Side chain changes in a minibinder against the tail terminator

The target is the tail terminator, with this sequence: MSDVRVVGDPVPPVKAYLAAFWGARVRIADEVPDDWHVETDVPLIVVDDDGGPIDWPVKSDPLVRCGIYANGKQTAKNLRRITMGALLAEPIPGIAHIQRTGIGYVDARDPDTGADIASFTVTATVRTEVITV

The starting minibinder is: NKKEEKEALKVLDKMFDKLMKLMDKLDDDDDDDVDELEKENKKLEKILKGMKGDGEVAAMKKIVKVMIKIVKRMVEEKRQ

Co-folded model of the target and the binder:
Amino acid sequence: MSDVRVVGDPVPPVKAYLAAFWGARVRIADEVPDDWHVETDVPLIVVDDDGGPIDWPVKSDPLVRCGIYANGKQTAKNLRRITMGALLAEPIPGIAHIQRTGIGYVDARDPDTGADIASFTVTATVRTEVITV
Amino acid sequence: NKKEEKEALKVLDKMFDKLMKLMDKLDDDDDDDVDELEKENKKLEKILKGMKGDGEVAAMKKIVKVMIKIVKRMVEEKRQ
């Protein structure tokens, strides 16, 4: 047998959607890049998968975290509101559903880069996938 | 044409900056005139609805449209 069922990964679809939405105005990544500098570069969004329940073999509900890194607390908070609005505005290819409840906001400062961080989390439902090995 | 696309993108960029400022003012605890901020947002919405374009213009319109809706919600929250 060459088919294997795996848990879906929400991060690539969310990154692709946000990159298309923001274009060159905001950099999208899955970790803080070594070459990103808060004072000179466009704002950065880091997309992470914090895990969540798995309803095997149908779906999982990972908690997706988006951290907005910007020069200025108000800028980071504004970009967070816009980014969350974009995720909830229309279907995202590769994501079955973004749940509209349980959205969490966290404000912080990143001592490594000096950026202000405004993050949010959403629960993304993704289907399991069949891959051929 | 490319000249019309560049002009539309310049207008959208200015609208983005104005909307960021509206969000700043609505998020502050000061006594800004909420009715005037709402009026500004409605003017921006009218301009957006009159704009046509594909590709990059359509993408930027999506950003501005989301921001206009956020400002509407912030106005409602201020009035409660």
């Amino acid at each position: 047998m060459s088919d294997v069922r795996v848990v879906g990964d929400p991060v690539p679809p969310v990154k692709a959607y946000l990159a298309a939405f923001w274009g060159a105005r905001v950099r999208i990544a899955d970790e803080v890049p070594d070459d990103w500098h808060v004072e000179t570069d466009v704002p950065l969004i880091v997309v992470d998968d914090d895990g969540g329940p798995i309803d095997w073999p149908v779906k999982s509900d990972p908690l997706v975290r988006c951290g907005i890194y910007a020069n200025g607390k108000q800028t980071a908070k504004n970009l967070r509101r816009i980014t969350m609005g974009a995720l909830l505005a229309e279907p995202i290819p590769g994501i079955a559903h973004i749940q509209r409840t349980g959205i969490g906001y966290v404000d912080a400062r990143d001592p490594d880069t000096g950026a202000d961080i405004a993050s949010f989390t959403v629960t993304a439902t993704v289907r399991t996938e069949v891959i051929t090995v | 044409n490319k000249k019309e696309e560049k002009e539309a993108l310049k207008v959208l960029d200015k609208m983005f900056d104005k909307l960021m400022k509206l969000m700043d003012k609505l998020d502050d605890d000061d006594d800004d005139d909420v009715d005037e901020l709402e009026k500004e947002n409605k003017k921006l919405e009218k301009i957006l609805k009159g704009m046509k374009g594909d590709g990059e213009v359509a993408a930027m319109k999506k950003i501005v449209k989301v921001m206009i809706k956020i400002v509407k919600r912030m106005v409602e929250e201020k009035r409660q």

All structures and effects on binding here are a prediction model's presumably reasonable guesses, not measurements.

The first design is Asp27Val + Glu77Gln, which presumably makes the binder far inferior to the starting sequence at binding the target. Binder Asp27, on helix 1, hydrogen bonds to target Gln74 and forms a salt bridge with target Lys77. Valine can do neither and only grazes Gln74, and binder Asp24 stops packing against that residue too. Binder position 77 just brushes target Arg81 before and after, so losing the aspartate is the likelier cause. The starting sequence remains the template, meaning the best design so far, on which the next changes are made.

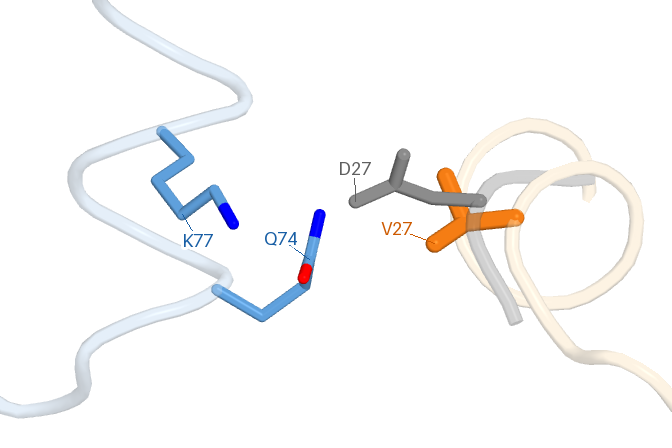
Asp27Val beside target Gln74 and Lys77, with the old side chain in gray, the new one in orange and target residues in blue. These views use one predicted model apiece and draw its polar contacts as dashes; the discussion ignores those that don't recur across predictions.

From what the model says, Glu7Lys + Lys21Asp + Ile47Lys + Ile63Pro likely diminishes binding greatly, and no reliable complex emerges. Of these binder residues, only Ile63 has steady contact in the template, lying against target Phe21 and Trp22. Proline would shrink that hydrophobic contact and disrupt the backbone hydrogen bonding of helix 3. That makes it my main suspect, though the other changes may contribute.

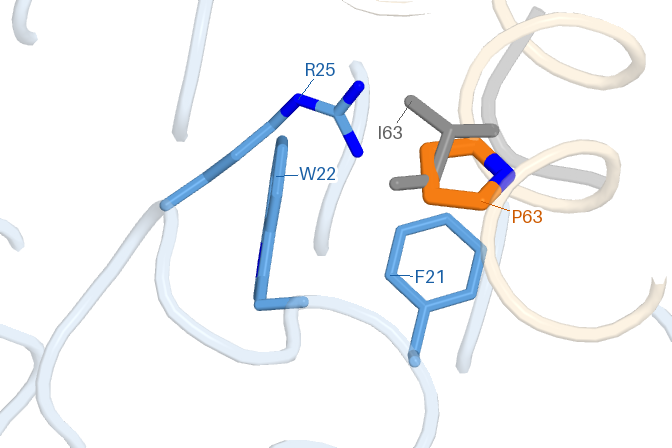
Ile63Pro with target Phe21, Trp22 and Arg25.

Next is Phe16Leu + Glu77Tyr, and the predicted hold on the target is much looser. In the template, binder Phe16 rests against target Trp22 and Arg25, while binder Glu77 is peripheral. A flat ring suits both an indole and a guanidinium group, and leucine may be a poor substitute, but the model cannot place this variant well enough to show that.

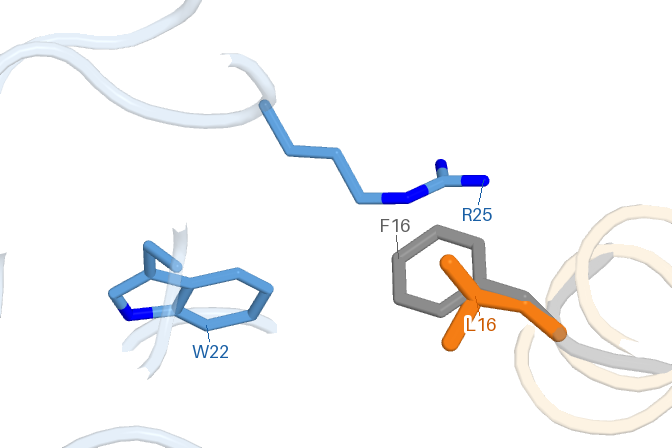
Phe16Leu overlaid on the template's pose, near target Trp22 and Arg25.

In terms of binding the target, Asp27Leu + Met74Gln presumably leaves the binder far inferior to the template. Binder position 74 still lies against target Arg81 as a glutamine. Binder Leu27, however, gives up the hydrogen bond and salt bridge for glancing contact with target Gln74, Asn78 and Arg81, and binder Asp24 again loses its packing against target Gln74. The resemblance to the valine design suggests that this polar patch needs a polar, ideally acidic, partner.

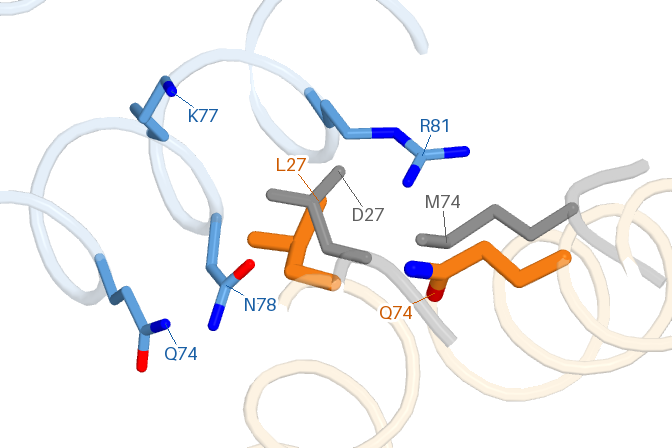
Asp27Leu + Met74Gln among target Gln74, Lys77, Asn78 and Arg81.

According to the model, Phe16Thr + Met23His likely weakens binding severely, and the binder's placement becomes uncertain. Threonine is probably too short to replace the ring against target Trp22 and Arg25. Binder Met23 fits against target Asn78, Arg81 and Ile82, where histidine would be more rigid and more polar. Either change could be responsible.

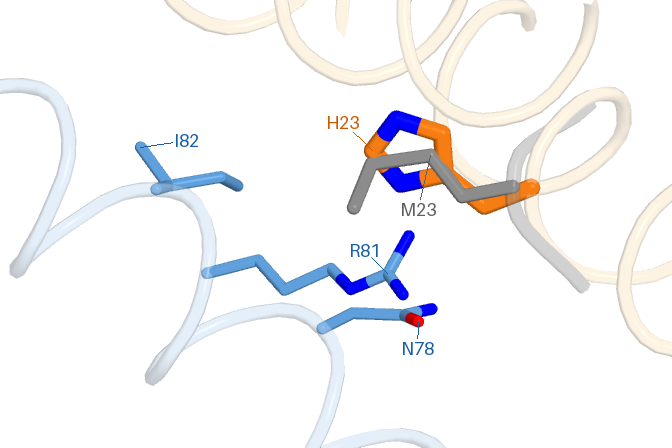
Met23His superimposed on the template's pose, with target Asn78, Arg81 and Ile82.

With Val66Met + Ile70Gln, the computed grip is far looser, with no dependable binding mode. Binder Val66 sits against target Phe21, Ile82 and Gly85. Glycine lets a neighboring helix come close, so a longer methionine may not fit. Glutamine meanwhile puts an amide where binder Ile70 offered hydrocarbon to target Arg81 and Ile82. The effects cannot be separated.

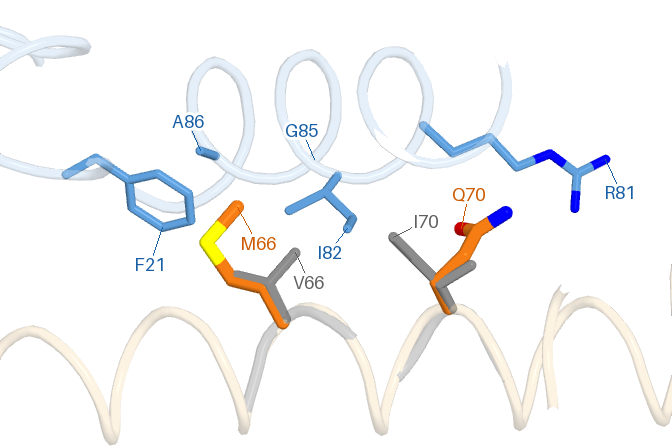
Val66Met + Ile70Gln laid over the template's pose, with target Phe21, Arg81, Ile82, Gly85 and Ala86.

Phe16Asp + Met20Glu + Met60Gln + Val66Phe presumably gives a binder much inferior to the template, and the model finds no convincing way to dock it. The first three changes put charged or polar groups where nonpolar side chains met target Trp22, Arg25, Thr75 and Asn78. The last brings a large ring to the close approach at target Gly85. Lost hydrophobic contact and crowding are both plausible.

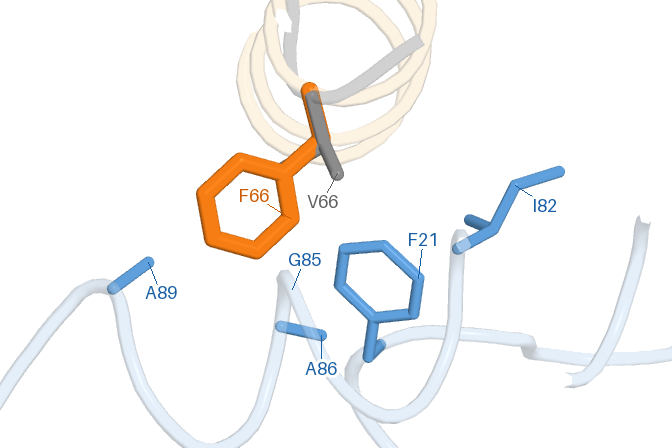
Val66Phe overlaid on the template's pose, facing target Phe21, Ile82, Gly85, Ala86 and Ala89.

The model indicates that Lys43Glu + Met60Phe likely enhances binding. Binder position 43, on helix 2, has no steady target contact in either form. Binder position 60 lies against target Arg25 in both, and an aromatic ring may give the arginine a better face to rest on, perhaps through a cation-pi interaction. Neither change is tested alone, and both go into the new template.

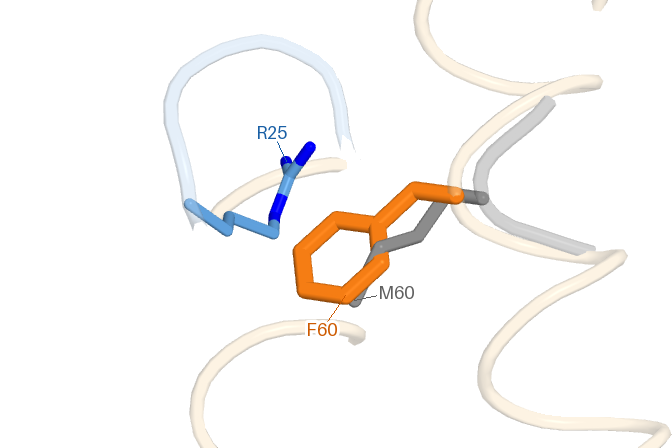
Met60Phe next to target Arg25.

For Asp24Asn + Ile70Val, the predicted hold is tighter. Binder Asn24 keeps the aspartate's packing against target Gln74 and its hydrogen bond to target Asn78, so those contacts do not need a charge. Binder Val70 keeps target Arg81 but no longer reaches Ile82, while binder Val66 gains target Ala86. The smaller side chain may let helix 3 settle differently, though the neutral amide could matter as much. Both changes are carried forward.

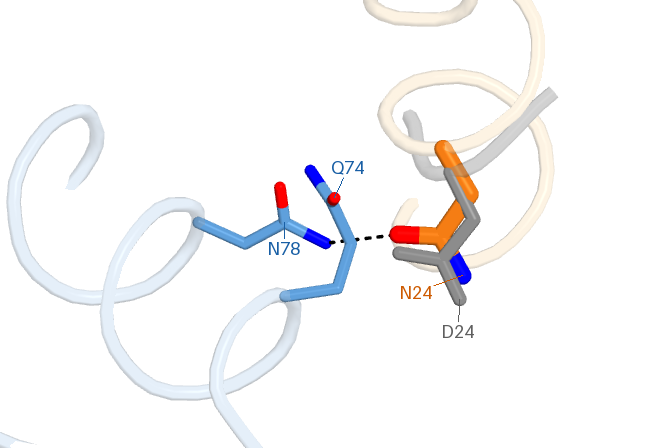
Asp24Asn with target Gln74 and Asn78.

As a binder, Val66Gly + Arg73Ala is presumably far inferior to this updated template, and it has no well-defined position on the target. Binder Arg73 makes no steady contact, whereas Val66 now touches target Phe21, Ile82, Gly85 and Ala86. Glycine removes that side chain and tends to destabilize helices, so it is the more likely cause.

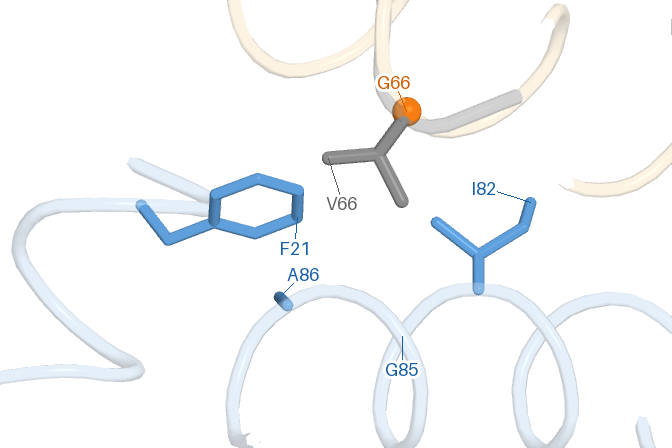
Val66Gly superimposed on the template's pose, with target Phe21, Ile82, Gly85 and Ala86.

Going by the model, Met20Leu + Ile63Met likely diminishes binding sharply, leaving no trustworthy complex to inspect. In the template, binder Met20 lies along target Thr75 and Asn78, with a backbone hydrogen bond to the latter, and binder Ile63 meets target Phe21 and Trp22. Both replacements are hydrophobic and similar in size to the originals, which suggests that shape and branching matter at one or both sites.

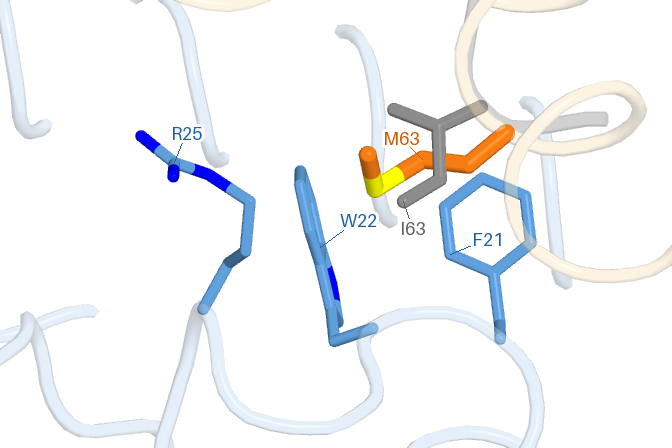
Ile63Met near target Phe21, Trp22 and Arg25.

The next design is Phe16Ile + Lys62Ile, and its expected hold is much looser. In the current template, binder Phe16 leans on target Trp22, and binder Lys62 only skims target Phe21 and Glu90. The variant's pose is unresolved, but losing the ring, or the positive charge near Glu90, could account for the result.

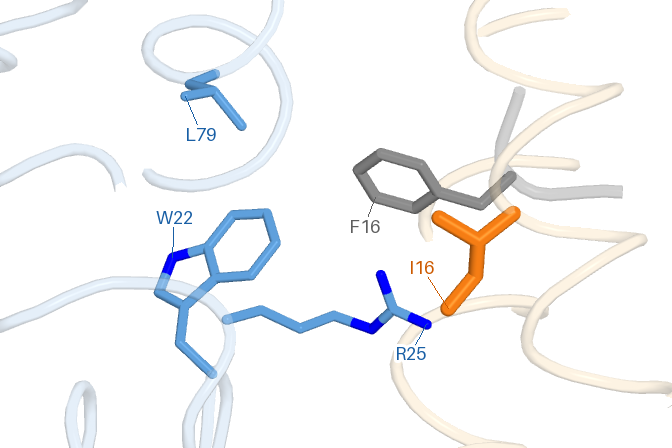
Phe16Ile with target Trp22, Arg25 and Leu79.

For binding the target, Met23Gln + Ile63Val is presumably far inferior to the template. Binder Val63 still reaches target Phe21 and Trp22. Binder Gln23 keeps target Asn78 but loses Arg81 and Ile82, and the backbone hydrogen bond between binder Met20 and target Asn78 disappears. These losses point to the nonpolar reach of Met23, although the smaller valine may cost something too.

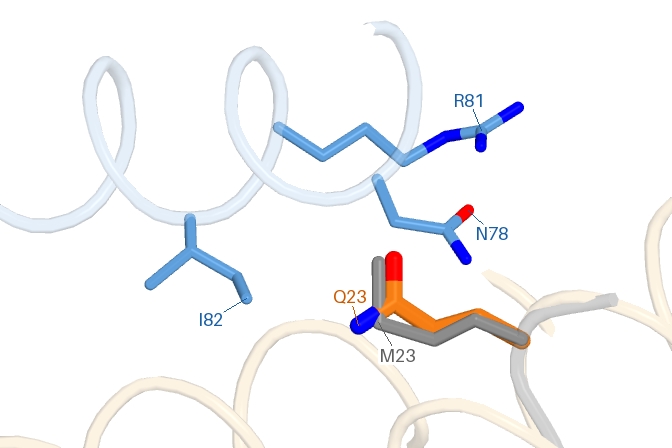
Met23Gln beside target Asn78, Arg81 and Ile82.

The prediction is that Met20Gln + Arg73Phe likely diminishes binding. Binder Gln20 only brushes target Asn78, having lost methionine's packing against Thr75 and Asn78 along with the backbone hydrogen bond. Binder Phe73 makes faint contact with target Arg81, apparently too little to compensate.

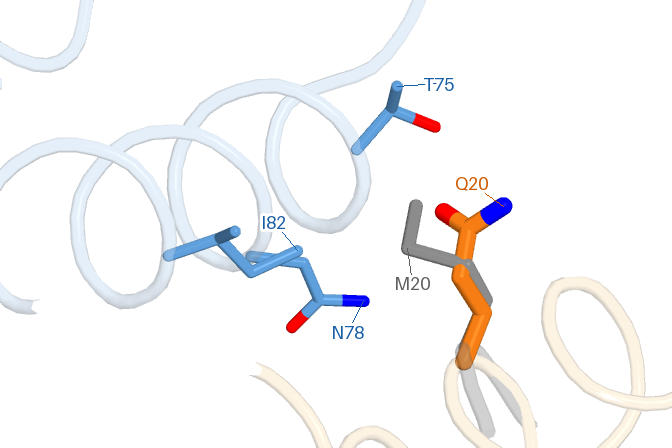
Met20Gln with target Thr75, Asn78 and Ile82.

With Asp17Gln + Asp33Asn + Ile47Lys + Gly50Ala, the modelled hold is tighter. None of these binder positions steadily touches the target before or after, so their own contacts do not explain it. Elsewhere, binder Lys62 now packs against target Phe21 and recovers the salt bridge to target Glu90 that it has in the starting design. Alanine may stabilize helix 2, or the more positive net charge may help, but both are guesses. All four changes enter the template.

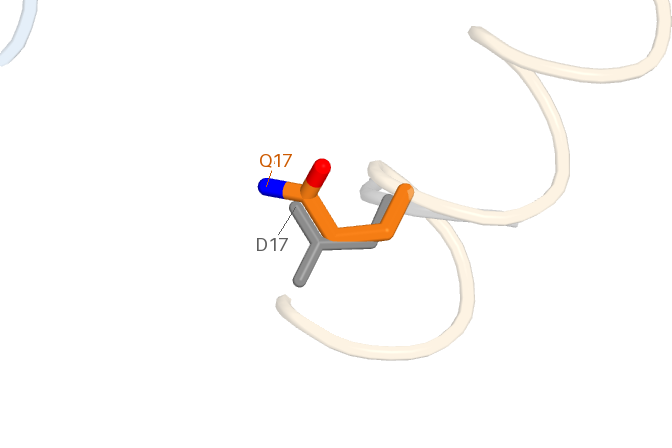
Asp17Gln, with no target residue near enough to draw.

Phe60Tyr + Ile63Phe presumably makes the binder far inferior to that template, and no credible bound arrangement is found. Tyrosine adds a hydroxyl near target Arg25, while phenylalanine brings a bulky ring to target Phe21 and Trp22. I suspect a poor fit at binder position 63, since the designs with proline, methionine and valine there also fare badly, though always alongside other changes.

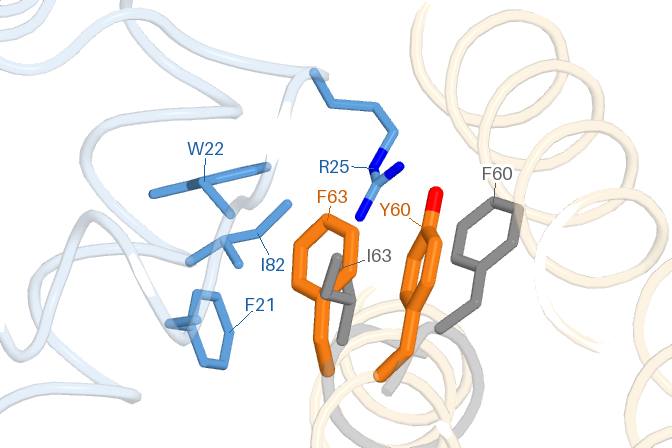
Phe60Tyr + Ile63Phe among target Phe21, Trp22, Arg25 and Ile82.

From what the model says, Glu7Lys + Val70Ile likely reduces binding. Binder position 7 has no steady contact either way. Restoring binder Ile70 regains target Ile82, but binder Met23 loses that same residue, and a salt bridge in the template between binder Glu77 and target Arg81 breaks. The extra methyl group seems to gain its contact at the expense of its neighbors, although an effect of the charge reversal cannot be excluded. The template stays as it is.

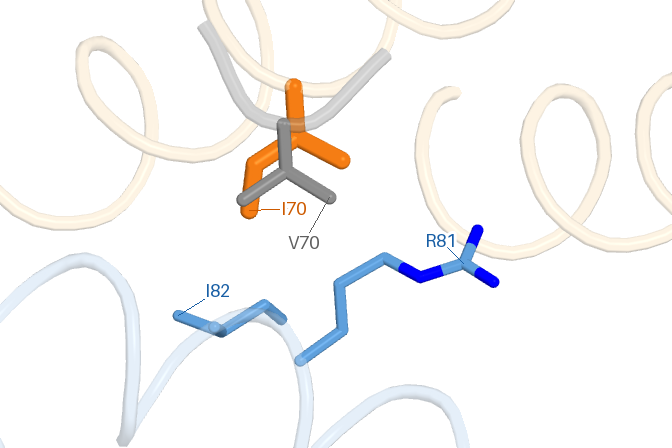
Val70Ile beside target Arg81 and Ile82.

The best design overall, predicted to bind far better than the start, carries Asp17Gln + Asp24Asn + Asp33Asn + Lys43Glu + Ile47Lys + Gly50Ala + Met60Phe + Ile70Val. Its sequence is: NKKEEKEALKVLDKMFQKLMKLMNKLDDDDDDNVDELEKENKELEKKLKAMKGDGEVAAFKKIVKVMIKVVKRMVEEKRQ

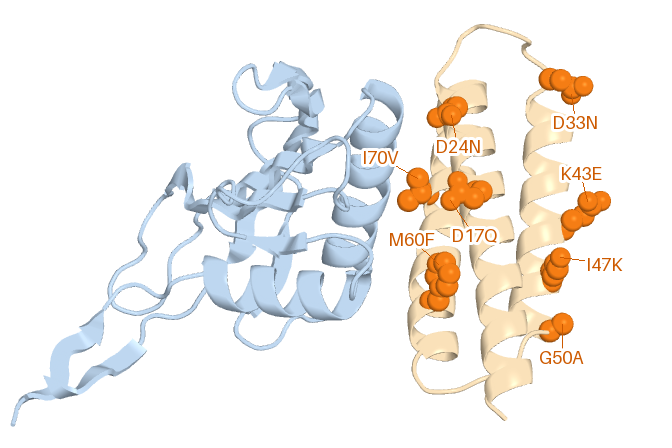
The whole final complex, with the target in pale blue, the binder in pale orange and side chains that differ from the start as orange spheres.

The predictions favor a binder that meets this target with helices 1 and 3, an interface modelled with confidence in the final design. Every design combines changes, so preferences at single positions are inferences. At the center, the favored side chains are nonpolar and closely fitted: binder Ile63 against target Phe21 and Trp22, binder Val66 against target Phe21, Ile82, Gly85 and Ala86, and binder Met67 against target Ile82. Flexible methionines suit binder positions 20 and 23, along the target helix from Thr75 to Ile82. Phenylalanine is favored at binder position 60, facing target Arg25, and valine at 70, which joins binder Met74 against target Arg81.

Around that center, the predictions favor matched polar groups. Binder Asn24 hydrogen bonds to target Asn78, and binder Asp27 engages target Gln74, Lys77 and Arg81. Salt bridges also link binder Lys62 to target Glu90 and binder Glu77 to target Arg81.

On the binder, the predictions argue against hydrophobic replacements for Asp27, polar ones for Met20 or Met23, and changes of size or shape at Ile63 or Val66, including proline and glycine. Binder Phe16 is not among the final design's main contacts, yet every design that replaces it is predicted to bind far worse, so I would keep that ring as well.